How does a small antibody domain hold on to a surface where greasy and charged side chains sit side by side? The target here, a helix-turn-helix transcriptional regulator from Ferrimonas, offers helices studded with alanine and leucine, with glutamates and arginines among them. A binder has to cover the nonpolar parts without stranding the charges.

The target sequence: MAAPLTGLVNQQLIDDFSSRLAEFGLGRFYYTLLPNLFQKEKTLMDCDRSLDWKRFFNLKRMRYAVASDEDILRYREEYLQRFAHTDGNFRQGGFKPQWELLPCVWHDDGIPSRRLAGFRKLKQRHGFETRLVFYHVMPGREDIVGLCMLFSDKPADELETMLASSRQELAELIQAYSETFNALTFRSINPLANFGVLSPTCIQILAQVAEGFSSEEIGQQLFMTERGVNYHLDRARQILAARNRTNLVSKAYQQGVL

The starting binder, a 114-residue nanobody: QVQLQESGGGLVQAGGSLRLSCAASGSVSRIDYAGWYRQAPGKQREFVAISTTSRELDAGSVKGRFTISRDNAKNTVYLQMNSLEPEDTAVYYCNVAVRSTQYWGQGTQVTVSA

Here is the predicted structure of the unmutated complex.
Amino acid sequence: MAAPLTGLVNQQLIDDFSSRLAEFGLGRFYYTLLPNLFQKEKTLMDCDRSLDWKRFFNLKRMRYAVASDEDILRYREEYLQRFAHTDGNFRQGGFKPQWELLPCVWHDDGIPSRRLAGFRKLKQRHGFETRLVFYHVMPGREDIVGLCMLFSDKPADELETMLASSRQELAELIQAYSETFNALTFRSINPLANFGVLSPTCIQILAQVAEGFSSEEIGQQLFMTERGVNYHLDRARQILAARNRTNLVSKAYQQGVL
Amino acid sequence: QVQLQESGGGLVQAGGSLRLSCAASGSVSRIDYAGWYRQAPGKQREFVAISTTSRELDAGSVKGRFTISRDNAKNTVYLQMNSLEPEDTAVYYCNVAVRSTQYWGQGTQVTVSA
């Protein structure tokens, strides 16, 4: 289960965001970074220039999020296990944001009728009525999007009325706090680290390679075999599409893992 | 390592103004985030104003009276505090992030007399 980040974001900053969200009928949220999975058209036979996230990425493996409270992350865990794969709002292949219409309400009619009673019970257990979503492309990193899920005890039609007059003001508020969270926590919520695409051990090994240590030296220091170290490095080269060890270190820095 | 040195604190009468400075030195490549926080006796540390590379925010509690700014050539962060009230009395702390590693100053006392 994902945990709130502690010690990296001052709690009063989180509470201030929640208080400002309350002016829009909201208040609870979680924030994280995801790979940008909106694929470019491939009619020009472009080489893959991005990581093959479909092979490595699992949304259920998120370690940390910036969150208003721990309970909303417990909701997320159950939602992903029981409802997400059939929720029309969520389906990744059909999701293409109309950026000017964000934030937007995730209506309950996206949940199949046979599952709707269970979903309503899930919402009741976690004390909210309505979900909103906001995405933004991370400035300077078109391969990463910030995801802010927002929650309200208000009914969806009340929030749609609010959005009709205040959508842009709310979007600017969410963007401002999201950029602050990115600056404070990127090393922790970077999707490569935060979803276990590169394990903590692998990242530790990459740091040692960047300091100039050999696989044998790293193995001695981390109490693992040279073969085990090389396994992690070979996997990291595959994940980061690196040509050699020098390129691997360069790509690790470019991705912000180091 | 990055070291932060705050200055500019002191005693001021209500309605007055004060400018805090925070100079960063050491291994400072780029300041991704700068913030001012304050802590009054017996209270929790609270955010006052922050600046990222693209945006500035202030806490609702300061009602637009405080402005954060930067001088990147000097690696220095400022807090301009106007229309000071006795409730603004606190130790003020500078906070910066460099490559997502956070650093804190030791704090500077601001006292606002009635």

Every structure and binding effect here is computed, and none has been measured. Residues are numbered sequentially along each chain, not by an antibody scheme.

At the outset, the binder's CDR2 lies along the target helix around A176, E179 and T180, with Y33 of CDR1 against the same helix. CDR3 reaches the target's R187 and terminal L258, while framework residues meet its N10, Q12, L13 and D16. Each candidate is built from, and compared with, the best design so far, called the parent.

The first candidate carries R55→Y in CDR2, and it ranks higher. The arginine lay across the target's Q175, A176 and E179 and formed a salt bridge with E179. Tyrosine gives up that bridge but covers the same residues, which suggests that a flat ring suits this stretch of helix better than a flexible, charged chain. Y55 is carried forward.

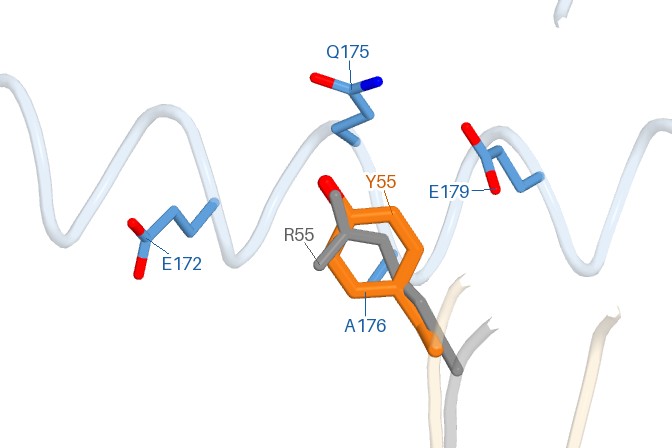
R55→Y beside the target's E172, Q175, A176 and E179, with the old side chain gray, the new one orange and the target's residues blue. The close-ups each come from a single predicted structure, whose polar contacts are dashed; only those that persist from model to model count as bonds in the text.

Next door, S54→R also lifts the ranking. Serine's hydrogen bond to the target's E179 becomes a salt bridge, plausibly a fuller way of engaging that carboxylate. Elsewhere, the binder's Y55 gains a hydrogen bond to the target's E172, and the backbone of its R45 gains one to N10, although its F47 loses touch with Q12. This candidate becomes the parent.

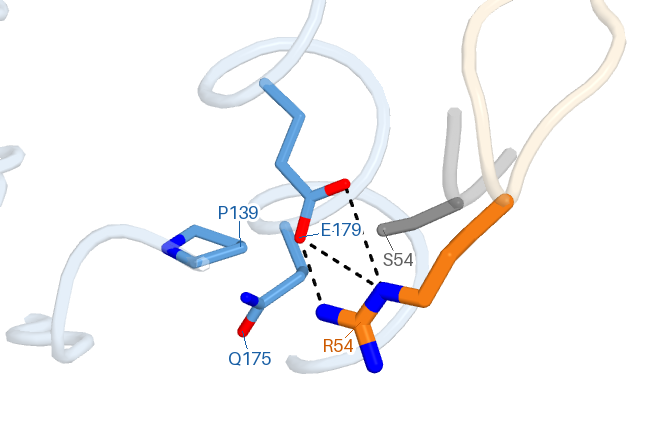
S54→R with the target's P139, Q175 and E179.

With L57→I, also in CDR2, the ranking holds level. In the parent, leucine rests on the target's Y177, and isoleucine touches A176 as well. The two are equally large and similarly greasy, and the extra contact brings no evident benefit. The parent keeps its leucine.

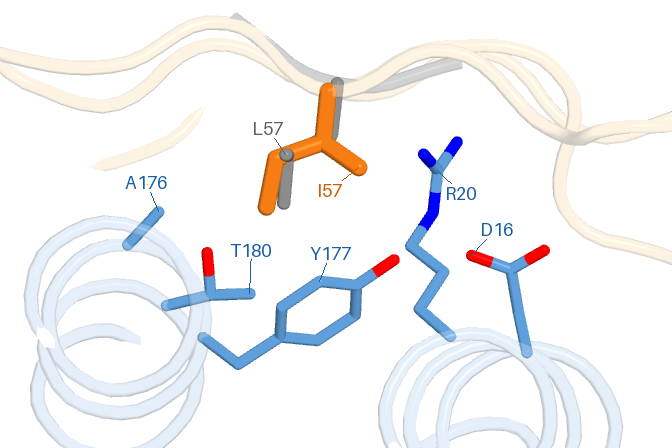
L57→I among the target's D16, R20, A176, Y177 and T180.

A candidate combining D32→N, Y33→V, Y55→F and S100→D ranks lower. In CDR1, N32 has no lasting contact where aspartate only grazed the target's A183, and V33 trades the target's T180 for A183 while keeping L184. F55, lacking a hydroxyl, loses the hydrogen bond to the target's E172, along with the contact with Q175. In CDR3, D100 gains a salt bridge to the target's R187 but gives up serine's hold on F186. No single edit can be blamed, but the new bridge does not rescue the set, which is dropped.

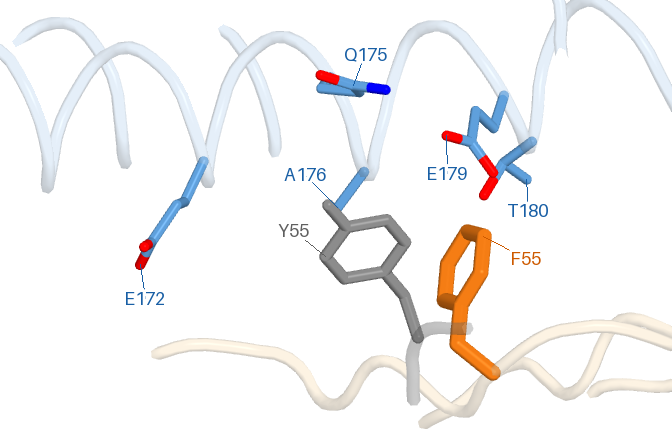
Y55→F with the target's E172, Q175, A176, E179 and T180.

R99→S, in CDR3, leaves the ranking about where it was. Arginine's hydrogen bond to the backbone of the target's L258 disappears, while the bond from the binder's own backbone to the target's R187 survives. The long side chain seems to contribute little on balance, and the parent stands.

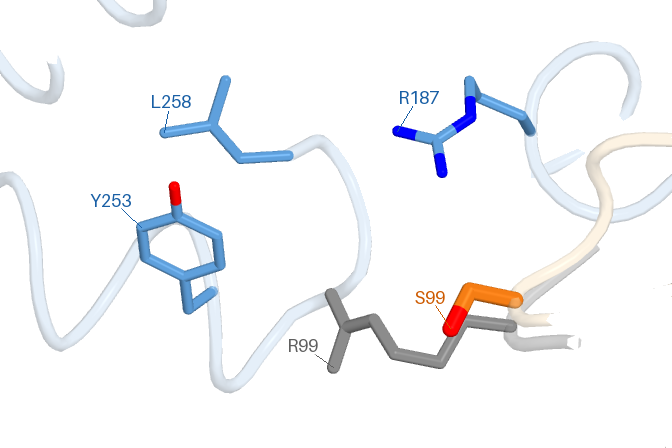
R99→S near the target's R187, Y253 and L258.

Trying R99→Y at the same position gives another tie. Again the bond to the target's L258 goes and the backbone bond to R187 stays. Charged, small and aromatic side chains all fare alike here, as one might expect when the shared contact runs through the main chain. R99 remains.

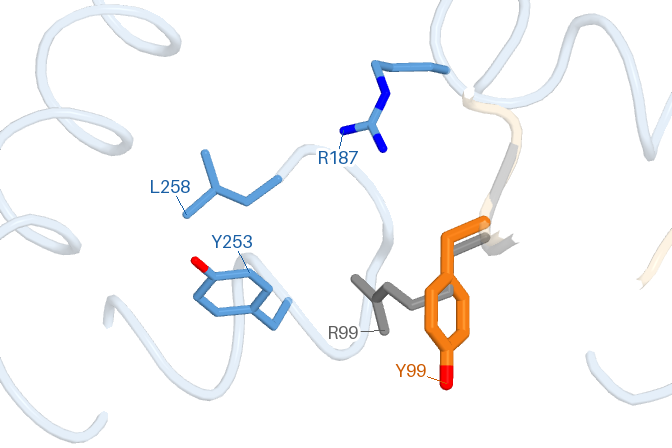
R99→Y near the target's R187, Y253 and L258.

The combination of L57→I, D58→Y, V98→I and S100→I ranks higher. The biggest change in contacts is at binder position 100. Serine touched the target's F186 and bonded to its backbone, whereas isoleucine nestles against F186, R187, G256 and L258. Its backbone also bonds to R187, as that of the binder's R99 lets go. I57 again adds the target's A176, Y58 keeps aspartate's backbone bond to R20, and position 98 makes no sustained contact before or after.

Meanwhile, the binder's A97 settles on the target's A183, its F47 regains Q12, and its K63 ends up near the like-charged R20. Better nonpolar burial by I100 is a tempting explanation, but that edit is not tested alone. All four edits pass into the new parent.

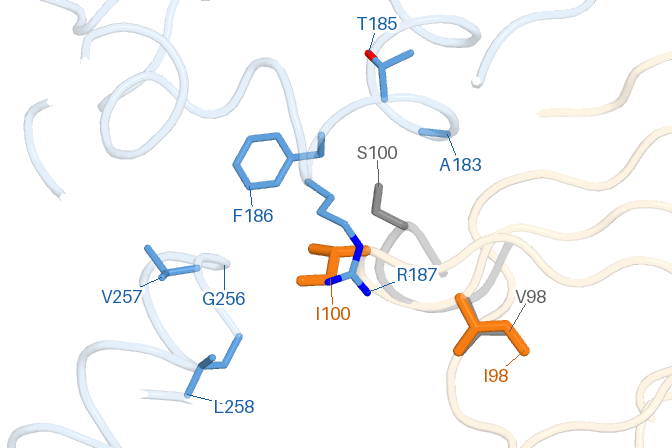
S100→I and V98→I with the target's A183, F186, R187, G256 and L258.

Y58→W, in CDR2, ranks no higher or lower. Tryptophan preserves the backbone hydrogen bond to the target's R20, and neither ring packs against the target, so a larger one has little to offer. The binder's K63 is no longer close to R20, with no visible payoff. Y58 stays.

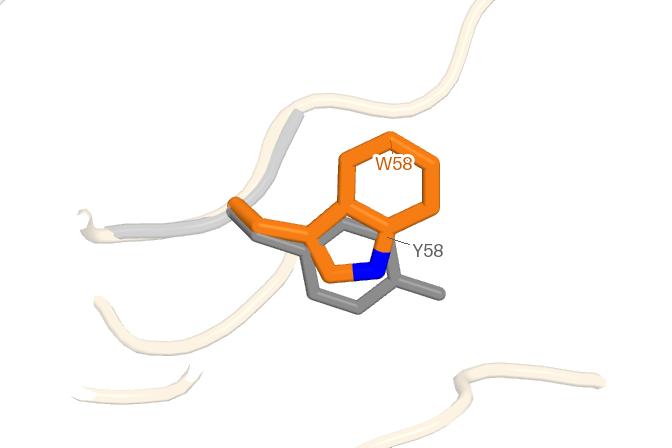
Y58→W, with no target residue near enough to be drawn.

Together, Y33→N, R54→K, I100→L and T101→V send the candidate far lower. Tyrosine covered the target's T180, A183 and L184, while the smaller N33 bonds to T180 and touches A183 but leaves L184. K54 keeps a positive charge yet only brushes the target's E179. L100 meets the target's M138 and F186, abandoning R187, G256 and L258, and V101 has no hydroxyl to continue threonine's bond to R187. The binder's Y55 also loses its bond to the target's E172. With so much disturbed, the fall cannot be assigned to one edit, and none is kept.

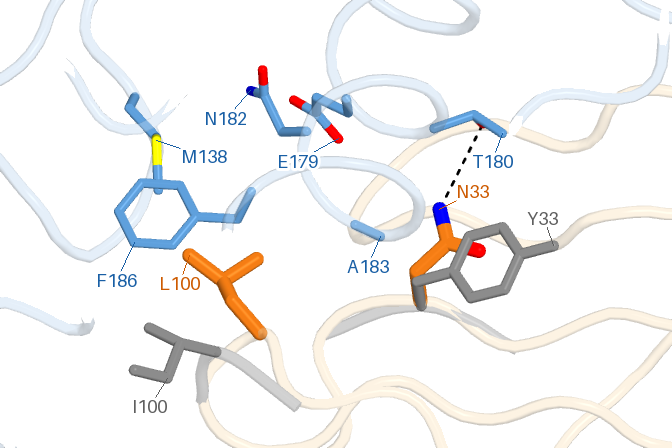
I100→L and Y33→N, with the old binder laid onto the new pose, beside the target's M138, E179, T180, A183 and F186.

On its own, R54→N ranks level with the parent. The salt bridge is gone, but asparagine lies against the target's E179 and hydrogen-bonds to it through both side chain and backbone. The binder's T52 adds a bond to E179, and its Y55 one to Q175. A neutral network can apparently stand in for the charge pair. The parent retains R54.

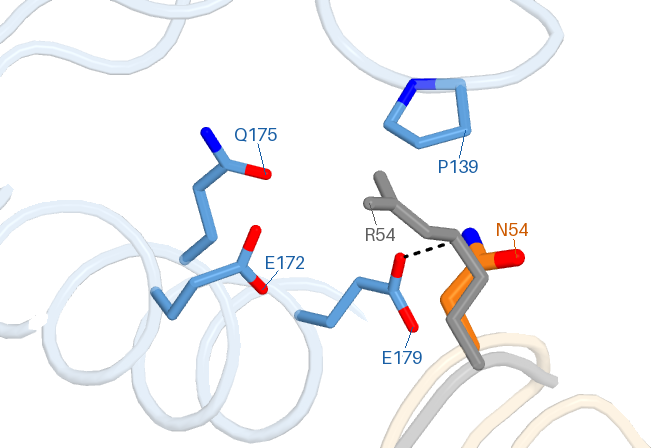
R54→N with the target's P139, E172, Q175 and E179.

I50→T, in CDR2, makes no real difference to the ranking. Isoleucine sits against the target's L13 and T180, while threonine scarcely reaches T180. The binder also loses contacts from I57, Y58 and A97. These losses would suggest a penalty, so the contacts do not explain the tie. I50 stays in place.

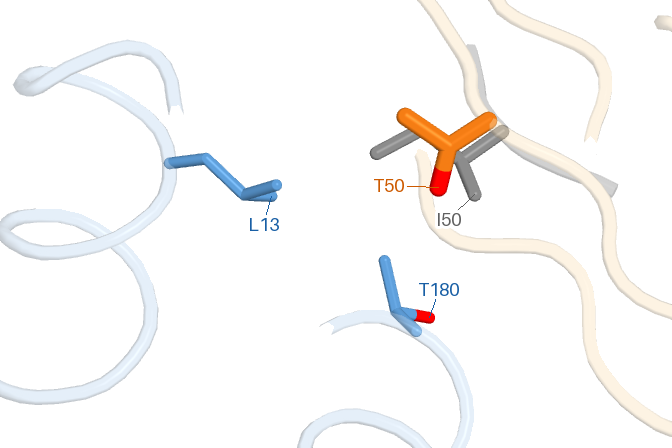
I50→T with the target's L13 and T180.

The candidate with R54→S, Y55→R, Y58→D and I100→G ranks lower. The first three edits restore starting residues: S54 hydrogen-bonds to the target's E179, R55 takes over the salt bridge but has no bond to E172, and D58 keeps the backbone bond to R20. Glycine has no side chain to fill isoleucine's place, and only skims the target's A183, L184 and R187. The drop agrees with the earlier gains at binder positions 54 and 55, though the share due to G100 is unknown. The parent is unchanged.

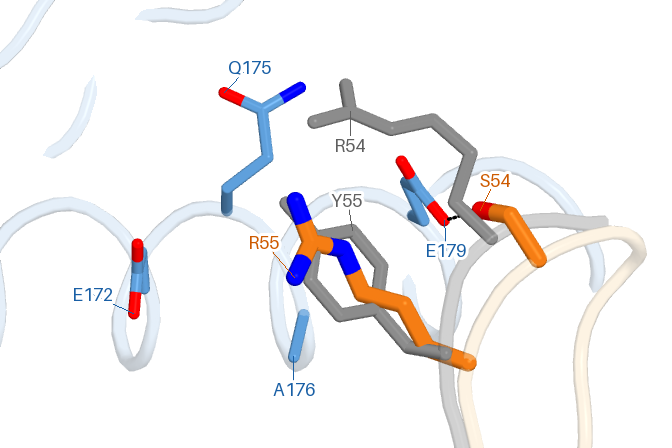
Y55→R and R54→S with the target's E172, Q175, A176 and E179.

A97→D, in CDR3, lowers the ranking. Alanine rests on the target's A183, which aspartate hardly touches. A methyl group offers a carboxylate nothing in return for shedding water, a likely source of the cost. The binder's Y55 also loses its bond to the target's E172, its I100 slips off L258, and its Q102 exchanges a bond to the backbone of L8 for one to A183. The edit is discarded.

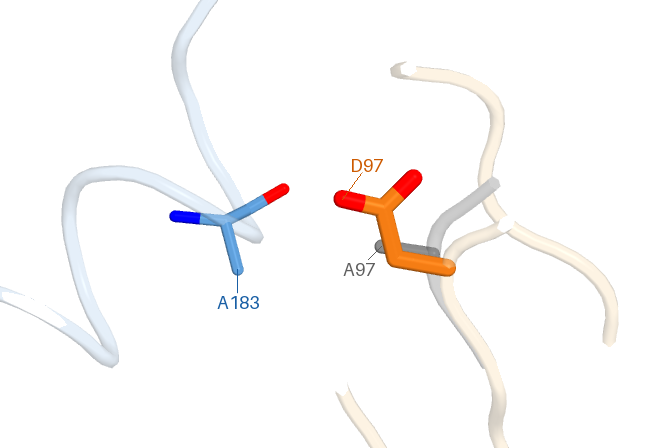
A97→D facing the target's A183.

A97→V comes out even with the parent. Valine keeps the contact with the target's A183 and extends to L184, while the binder's I100 loses its backbone bond to R187. The spot seems to accept a slightly larger nonpolar group without rewarding it, so A97 remains.

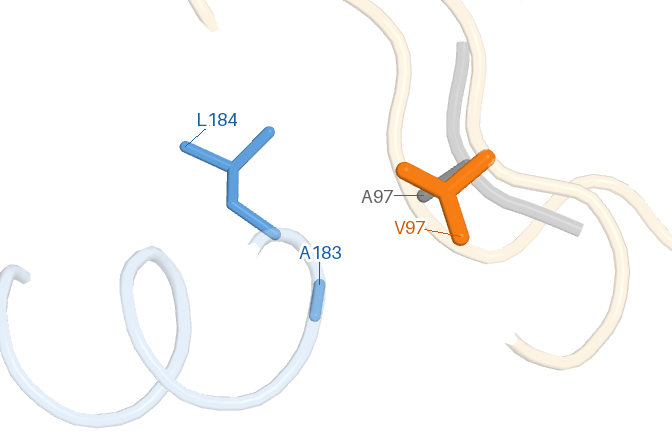
A97→V with the target's A183 and L184.

The best design overall carries S54→R, R55→Y, L57→I, D58→Y, V98→I and S100→I. It ranks far higher than the start, and its interface is predicted with confidence.

Its sequence: QVQLQESGGGLVQAGGSLRLSCAASGSVSRIDYAGWYRQAPGKQREFVAISTTRYEIYAGSVKGRFTISRDNAKNTVYLQMNSLEPEDTAVYYCNVAIRITQYWGQGTQVTVSA

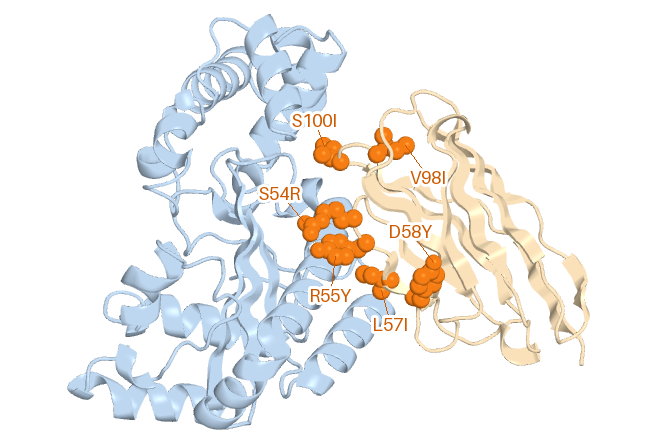
The whole final complex, with the target pale blue, the binder pale orange and the side chains that differ from the start as orange spheres.

For this target, the predictions most clearly favor tyrosine at binder position 55, lying across the target's Q175, A176 and E179 with its hydroxyl in reach of E172. Position 54 should engage the target's E179 closely, through arginine's salt bridge or asparagine's hydrogen bonds. Position 97 does best with something small and nonpolar against the target's A183. On evidence from combined edits only, the predictions also favor isoleucine at 100 among the target's F186, R187, G256 and L258, tyrosine at 33 over T180, A183 and L184, and threonine at 101 bonded to R187.

Binder positions 50, 57, 58 and 99 tolerate the single edits tried. The predictions argue against aspartate at 97, and against trading away the ring at 55 for a salt bridge. Candidates that shrink Y33 or replace I100 also rank lower, so both are best left alone until tested singly.